Q: What chemical problem does this site on the Sesamum dynein light chain pose?

A: Its largely helical surface mixes exposed methionines and aromatic rings with acidic and basic side chains. A binder, here a nanobody, has to cover the greasy parts without leaving buried charges unpaired. All structures and binding effects here are computed predictions, not measurements.

Q: The sequences, numbered sequentially rather than by an antibody scheme, are these.

Target: MSDYASITSAAQSRGKQVDVKLVEMKRDMMDDAINIAVDALSMFSVHQDVAEYMKKMFDKKHGAPWHCIVGHYFGSYVSHEKDSFIYFHVDNTAVLLYKSGVIVRG

Starting nanobody: QVQLVESGGGLVQAGGSLRLSCAASGFTVEDDFMAWYRQAPGKEREWVAAIDELENEPKYADSVKGRFTISRDNAKNTVYLQMNSLKPEDTAVYYCYVRTDGSYWGQGTQVTVSA

Predicted structure:
């Protein structure tokens, strides 16, 4: 059974093609990342708004601090916590999402 | 088992109004992302309106802003879409979408707007 195939089919029902490039997270969290990305790309045309939405959703649902980068072309190399990293494409848009660091309190 | 039941679709003349409802059952999870999508014949399914859990501020596609209003009754896990000033281009099957622990779709309800 391929968990990747089922989430790909769910995204296709909303007219999006998903390609998971690298993942280090549990299935339910991966599904969440992909579903929330498709939500955000439906609602926002500005990549920074997509990234903000995803980061805020993941902070609330899975504990801060998460980081998200959205774009067409970028290189990345990051440190991340265990089971807290995904890099994937939705159509031509690349999404990097990971948890790393400490919450800064004011 | 999670179920989404849409209601309120129908035939209406241009300029008219309809109110769609989407009732969720089979789960009592906290408020999450709730949205309406629509699919016209020969077109891809497109997002129409959403309420999310972070700020509870509704968001709308440009094509419906000022005419449609999404609202939510959290106690009933029910989402509404009030559609005013309907146009023939609003003709579509409207689908409720709820994302909680997973993604859930309703069966769809037909809205037909005659000229």
């Amino acid at each position: 059974m391929s968990d990747y195939a089922s989430i790909t089919s769910a995204a296709q029902s909303r007219g999006k093609q998903v390609d998971v490039k690298l993942v280090e997270m549990k299935r339910d969290m991966m599904d969440d990342a992909i579903n929330i990305a498709v939500d955000a790309l439906s609602m926002f045309s500005v990549h920074q708004d997509v990234a903000e939405y995803m980061k805020k959703m993941f902070d609330k649902k899975h504990g801060a601090p998460w980081h998200c980068i959205v774009g067409h072309y970028f290189g990345s190399y990051v440190s991340h916590e265990k089971d807290s990293f995904i890099y994937f494409h939705v159509d031509n848009t690349a999404v990097l999402l990971y948890k790393s660091g400490v919450i800064v309190r004011g | 088992q999670v179920q989404l039941v849409e209601s309120g679709g129908g035939l209406v003349q241009a300029g008219g109004s309809l109110r769609l409802s989407c009732a969720a059952s089979g789960f009592t999870v906290e408020d999450d992302f709730m949205a309406w999508y629509r699919q016209a014949p020969g077109k891809e399914r497109e997002w129409v309106a959403a309420i999310d859990e972070l700020e509870n501020e509704p968001k709308y596609a440009d094509s419906v802003k000022g005419r449609f209003t999404i609202s939510r009754d959290n106690a009933k896990n029910t989402v509404y879409l009030q559609m005013n000033s309907l146009k023939p281009e609003d003709t579509a099957v409207y689908y409720c979408y709820v994302r909680t622990d997973g993604s859930y779709w309703g069966q769809g309800t037909q809205v037909t707007v005659s000229a």

Each trial mutates the incumbent, the best binder so far. Does Arg99 to Phe, in CDR3, gain or lose affinity?

A: It is predicted to lose a great deal. Arg99 lies against target Asn35 and Ile36 and forms a salt bridge with Asp39, despite sitting near the positive Lys61. Phe cannot make that bridge, and no reliable binding pose emerges.

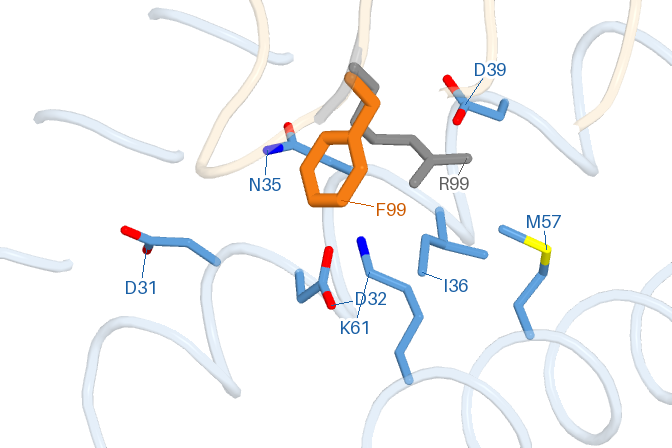
Arg99 to Phe, overlaid on the earlier pose near target Ile36, Asp39 and Lys61, with the old side chain gray, the new orange and target residues blue. In every panel, a dashed line is a polar contact in that particular model; the discussion ignores those that don't recur across predictions.

Q: Does Tyr97 to Trp, also in CDR3, make the binder stickier?

A: No, far less sticky in the prediction. Tyr97 rests against target Arg14 and hydrogen-bonds to it. Trp is bulkier and lacks the hydroxyl, either of which might explain why it finds no convincing pose.

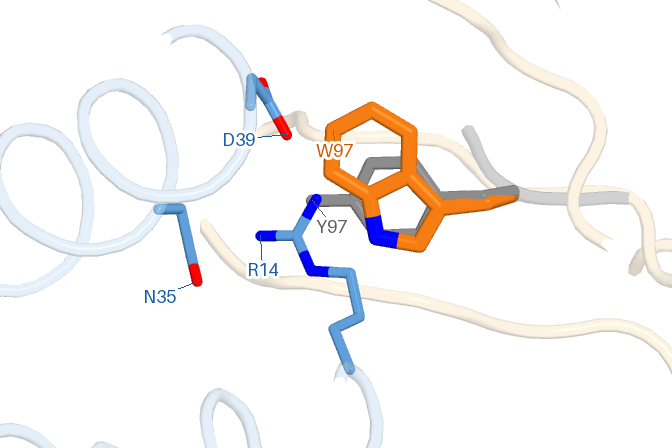
Tyr97 to Trp on the earlier pose, beside target Arg14, Asn35 and Asp39.

Q: How does Ser103 to Arg, in CDR3, affect the bound state?

A: The modelled complex is greatly destabilised. Ser103 hydrogen-bonds to target Asn35, whereas the Arg variant has no dependable placement. A long cation may crowd this spot or repel target Arg14.

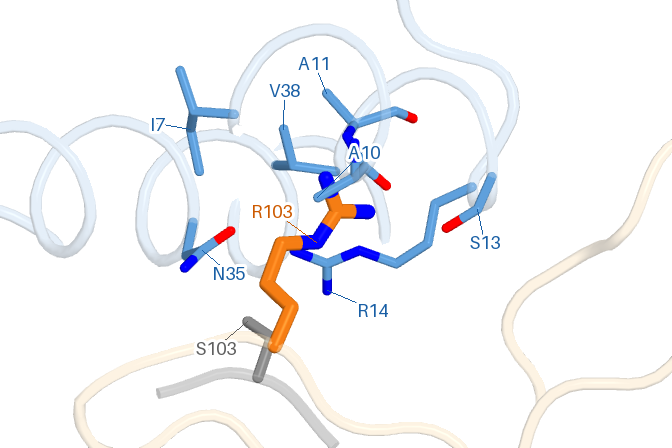
Ser103 to Arg on the earlier pose, near target Ala10, Arg14 and Asn35.

Q: How do Phe33 to Asn in CDR1 and Glu53 to Gly in CDR2 together change affinity?

A: They are expected to lower it sharply, leaving the pose uncertain. Phe33 covers target Asp39 and Met43, while Glu53 touches Met57 and hydrogen-bonds through its backbone to Lys60. Both mutations remove packing surface, so neither can be singled out.

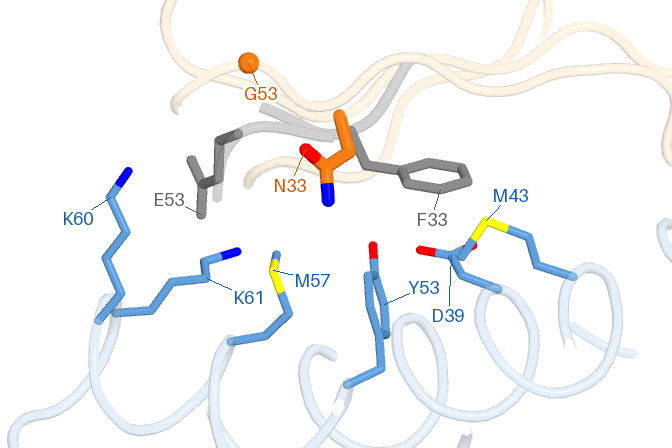
Phe33 to Asn and Glu53 to Gly on the earlier pose, near target Asp39, Met43, Met57 and Lys60.

Q: What does Tyr97 to Lys do to predicted binding?

A: Decline, and a steep one. No trustworthy pose remains. Lys presumably gives up the ring's contact with target Arg14 while bringing a like charge close to it.

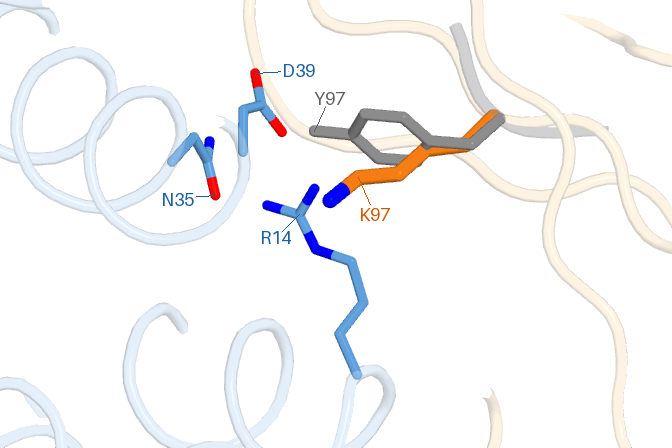
Tyr97 to Lys on the earlier pose, beside target Arg14 and Asp39.

Q: Does Arg99 to Leu gain or lose affinity?

A: It loses heavily in the model, with no settled pose. Leu could in principle suit target Ile36, but it offers Asp39 no partner.

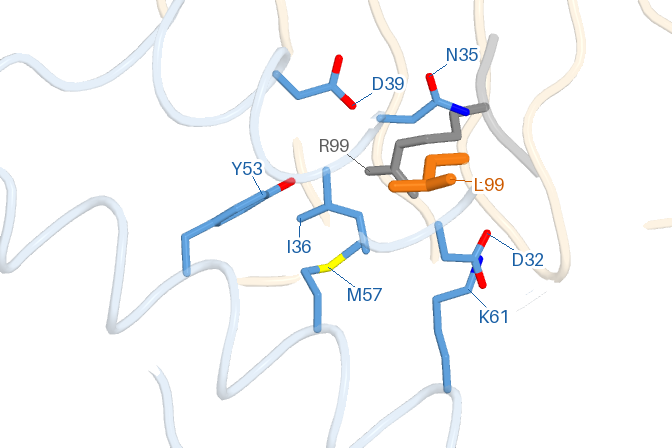
Arg99 to Leu near target Asn35, Ile36 and Asp39.

Q: Is the binder stickier with Arg99 to Lys?

A: No, it is predicted to be much less sticky, and its placement is unresolved. Lys keeps the positive charge, so Arg's longer reach and flat, hydrogen-bonding guanidinium group probably matter at target Asp39 too.

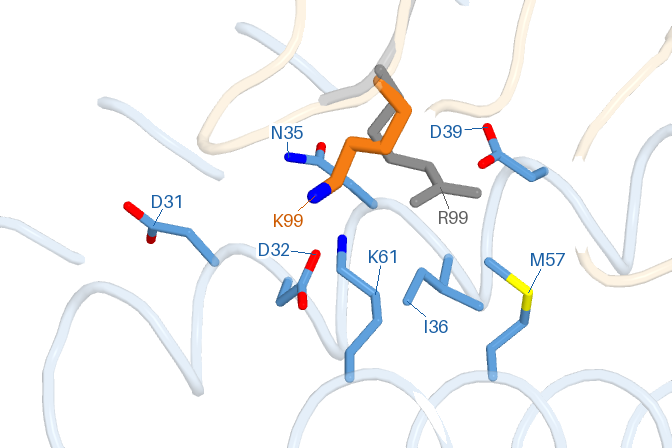
Arg99 to Lys on the earlier pose, near target Ile36, Asp39 and Lys61.

Q: What does Glu53 to Asp do to the bound state?

A: It is predicted to stabilise it, and this variant becomes the incumbent. The shorter acid still touches target Met57 and trades the backbone bond to Lys60 for a hydrogen bond to Tyr53. Binder Arg99 also no longer sits close to target Lys61, which may ease repulsion.

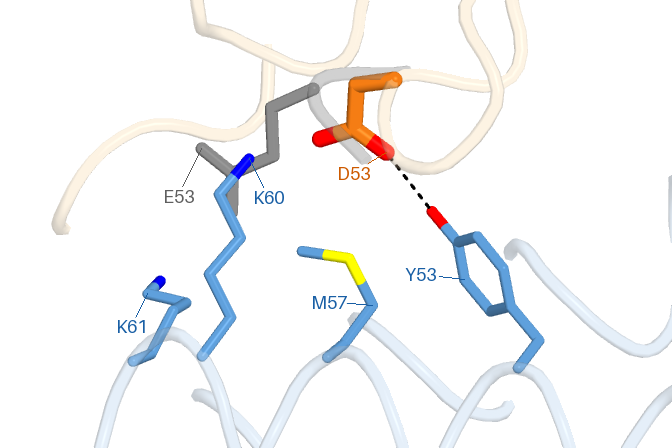
Glu53 to Asp among target Tyr53, Met57, Lys60 and Lys61.

Q: How does Lys59 to Glu, in CDR2, change affinity?

A: Computed affinity falls a long way, and no credible pose is found. Lys59 lies against target Met43 and Phe44. Its long hydrocarbon stem probably suits these nonpolar neighbours better than a shorter, acidic side chain.

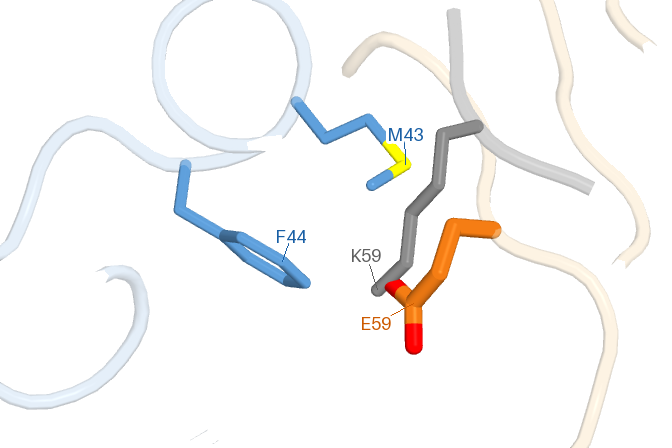
Lys59 to Glu beside target Met43 and Phe44.

Q: What is the predicted effect of Asn56 to Gly, in CDR2?

A: None, or nearly so. Neither residue makes lasting contact with the target, and the incumbent stays.

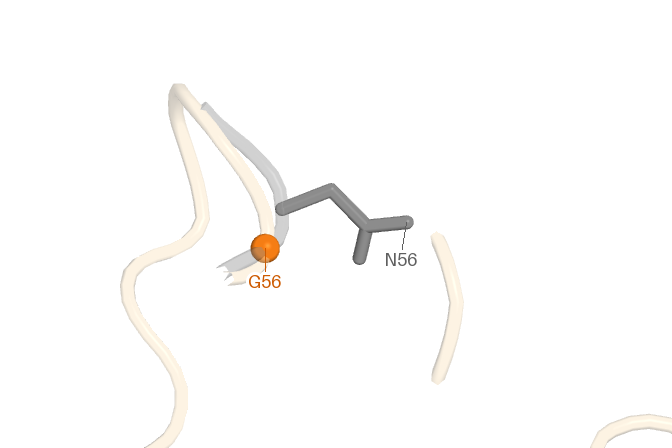
Asn56 to Gly, with no target residue close enough to draw.

Q: Does Asn56 to Gly combined with Ser103 to Val gain or lose affinity?

A: It gains predicted affinity, and both mutations are carried forward. Gly56 remains out of contact and did little alone, so Val103 is the likelier cause. It gives up Ser's hydrogen bond but nestles against target Ala10 and Asn35, apparently fitting where Arg does not. Hydrogen bonds also return from the backbone of binder Asp53 to target Lys60, and from binder Trp105 to target Ser13.

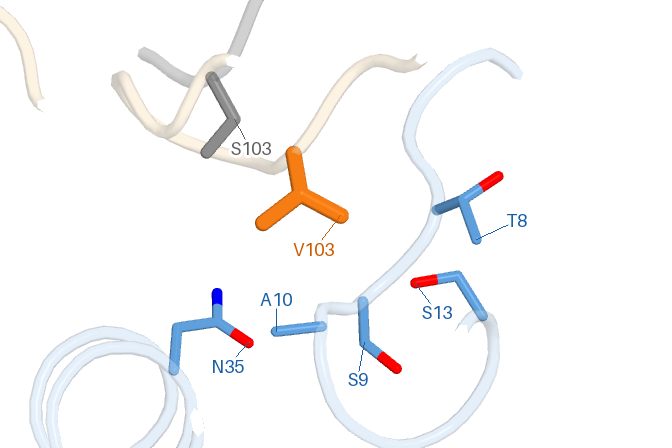
Ser103 to Val beside target Ala10, Ser13 and Asn35.

Q: Do Tyr97 to Asp and Arg99 to Lys together make it stickier?

A: No, far less sticky as modelled. In the incumbent, Tyr97 touches and hydrogen-bonds to target Asp39, whereas Asp97 holds no steady contact. The binder takes a different pose, in which Lys99 still pairs with target Asp39 but meets Met43 and Tyr53 instead of Asn35 and Ile36. The blame cannot be divided, but a salt bridge alone seems insufficient.

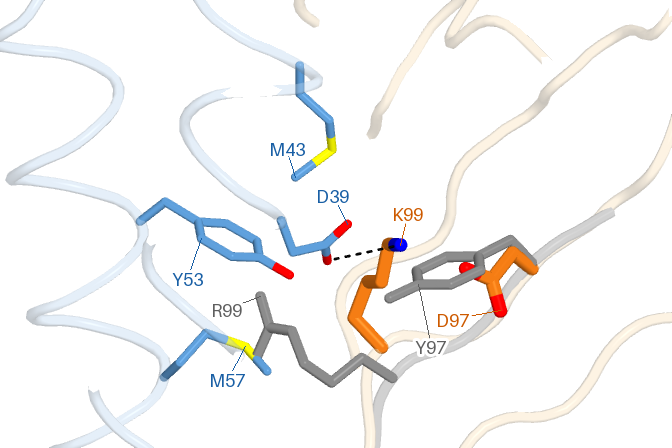
Tyr97 to Asp and Arg99 to Lys near target Asp39, Met43 and Tyr53, with the old binder overlaid on the new pose.

Q: How does Arg99 to Met affect the bound state?

A: The prediction is strong destabilisation, without a well-defined pose. Met is long and flexible enough to mimic Arg's stem along target Asn35 and Ile36, but cannot pair with Asp39.

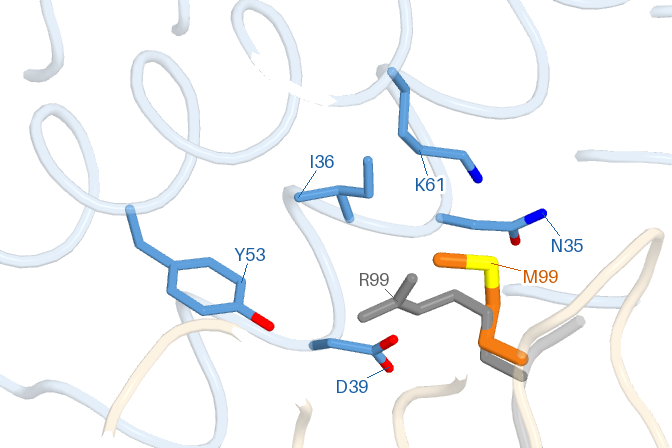
Arg99 to Met near target Asn35, Ile36 and Asp39.

Q: How does Asp32 to Asn, in CDR1, change affinity?

A: It raises predicted affinity, giving a new incumbent. Neither residue stays in touch with the target, so direct contacts do not explain this. Removing the charge may let CDR2 resettle: binder Asp52 now hydrogen-bonds to target Tyr53, while binder Asp53 leaves that tyrosine and Met57 and forms a salt bridge with Lys60.

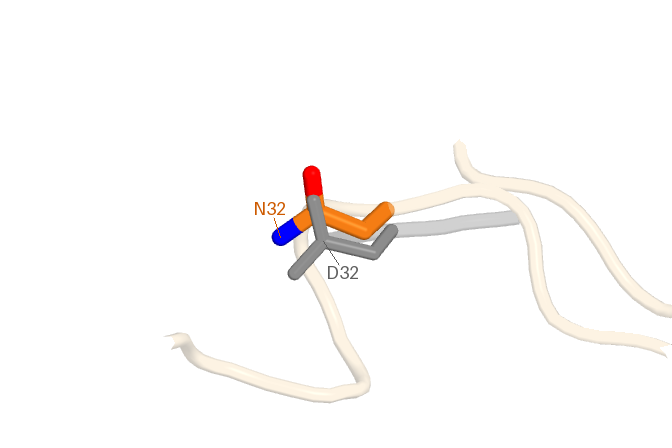
Asp32 to Asn, with no target residue near enough to show.

Q: What does Asp52 to Leu, in CDR2, do to predicted binding?

A: Decline, by a wide margin. Leu touches target Tyr53 but cannot keep the hydrogen bond, and the pose shifts. Binder Phe33 leaves target Asp39 for Tyr53 and Met57, and the backbone of binder Asp31 bonds to target Lys60. Meanwhile, framework residues Tyr37 and Trp47 lose target Arg14 and Ser42, respectively. The new contacts apparently do not repay those losses.

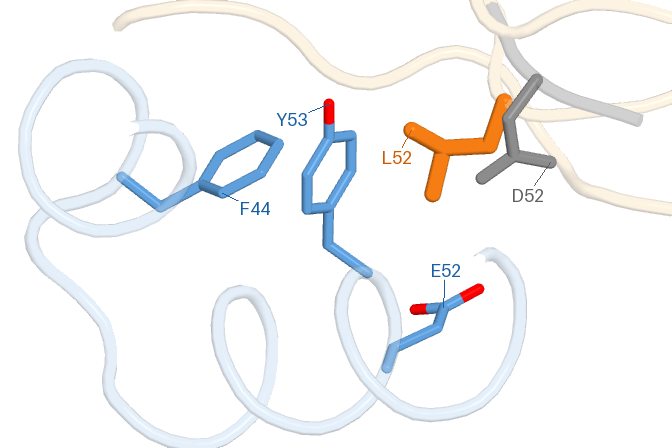
Asp52 to Leu near target Phe44 and Tyr53, with the old binder overlaid on the new pose.

Q: Do Phe33 to Ile and Lys59 to Gly together gain or lose affinity?

A: They lose much of the predicted affinity, and the pose is indeterminate. Both original side chains lie on target Met43, with Phe33 also reaching Asp39 and Lys59 reaching Phe44. Shrinking both probably uncovers that patch, though their separate effects are unknown.

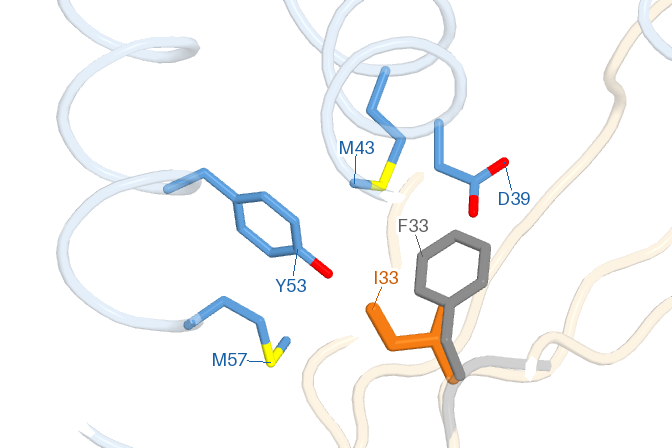
Phe33 to Ile on the earlier pose, near target Asp39, Met43 and Met57.

Q: Which design is best overall?

A: The one carrying Asp32 to Asn, Glu53 to Asp, Asn56 to Gly and Ser103 to Val. It is predicted to bind far better than the start, with a confidently modelled interface.

Final nanobody: QVQLVESGGGLVQAGGSLRLSCAASGFTVEDNFMAWYRQAPGKEREWVAAIDDLEGEPKYADSVKGRFTISRDNAKNTVYLQMNSLKPEDTAVYYCYVRTDGVYWGQGTQVTVSA

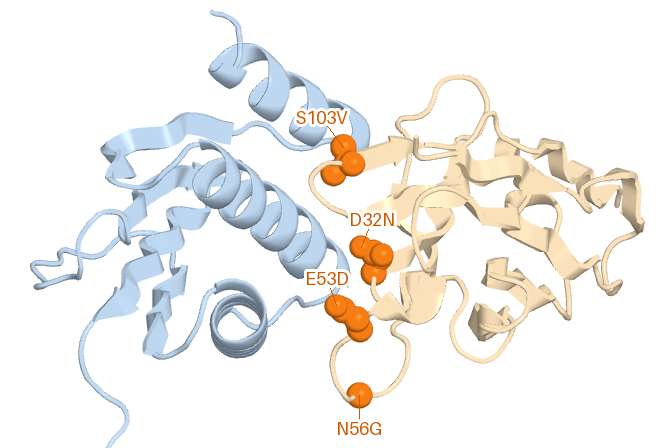
The final complex, with the target pale blue, the binder pale orange and the changed side chains as orange spheres.

Q: What does this target want from a binder?

A: At the centre, the predictions favor binder Arg99 paired with target Asp39, and binder Tyr97 hydrogen-bonded to target Arg14 and Asp39. Binder Phe33, Trp47, Ala50 and Lys59 supply nonpolar cover for target Met43, while framework Tyr37 and Trp105 lie against target Arg14, though several of these are never varied alone.

Around that core, they favor a compact hydrophobic residue at binder position 103, short acids at 52 and 53 for target Tyr53 and Lys60, and neutral Asn at 32. They disfavor replacing Arg99 or Tyr97, even with similar residues, and they disfavor Arg at 103, Glu at 59 and Leu at 52.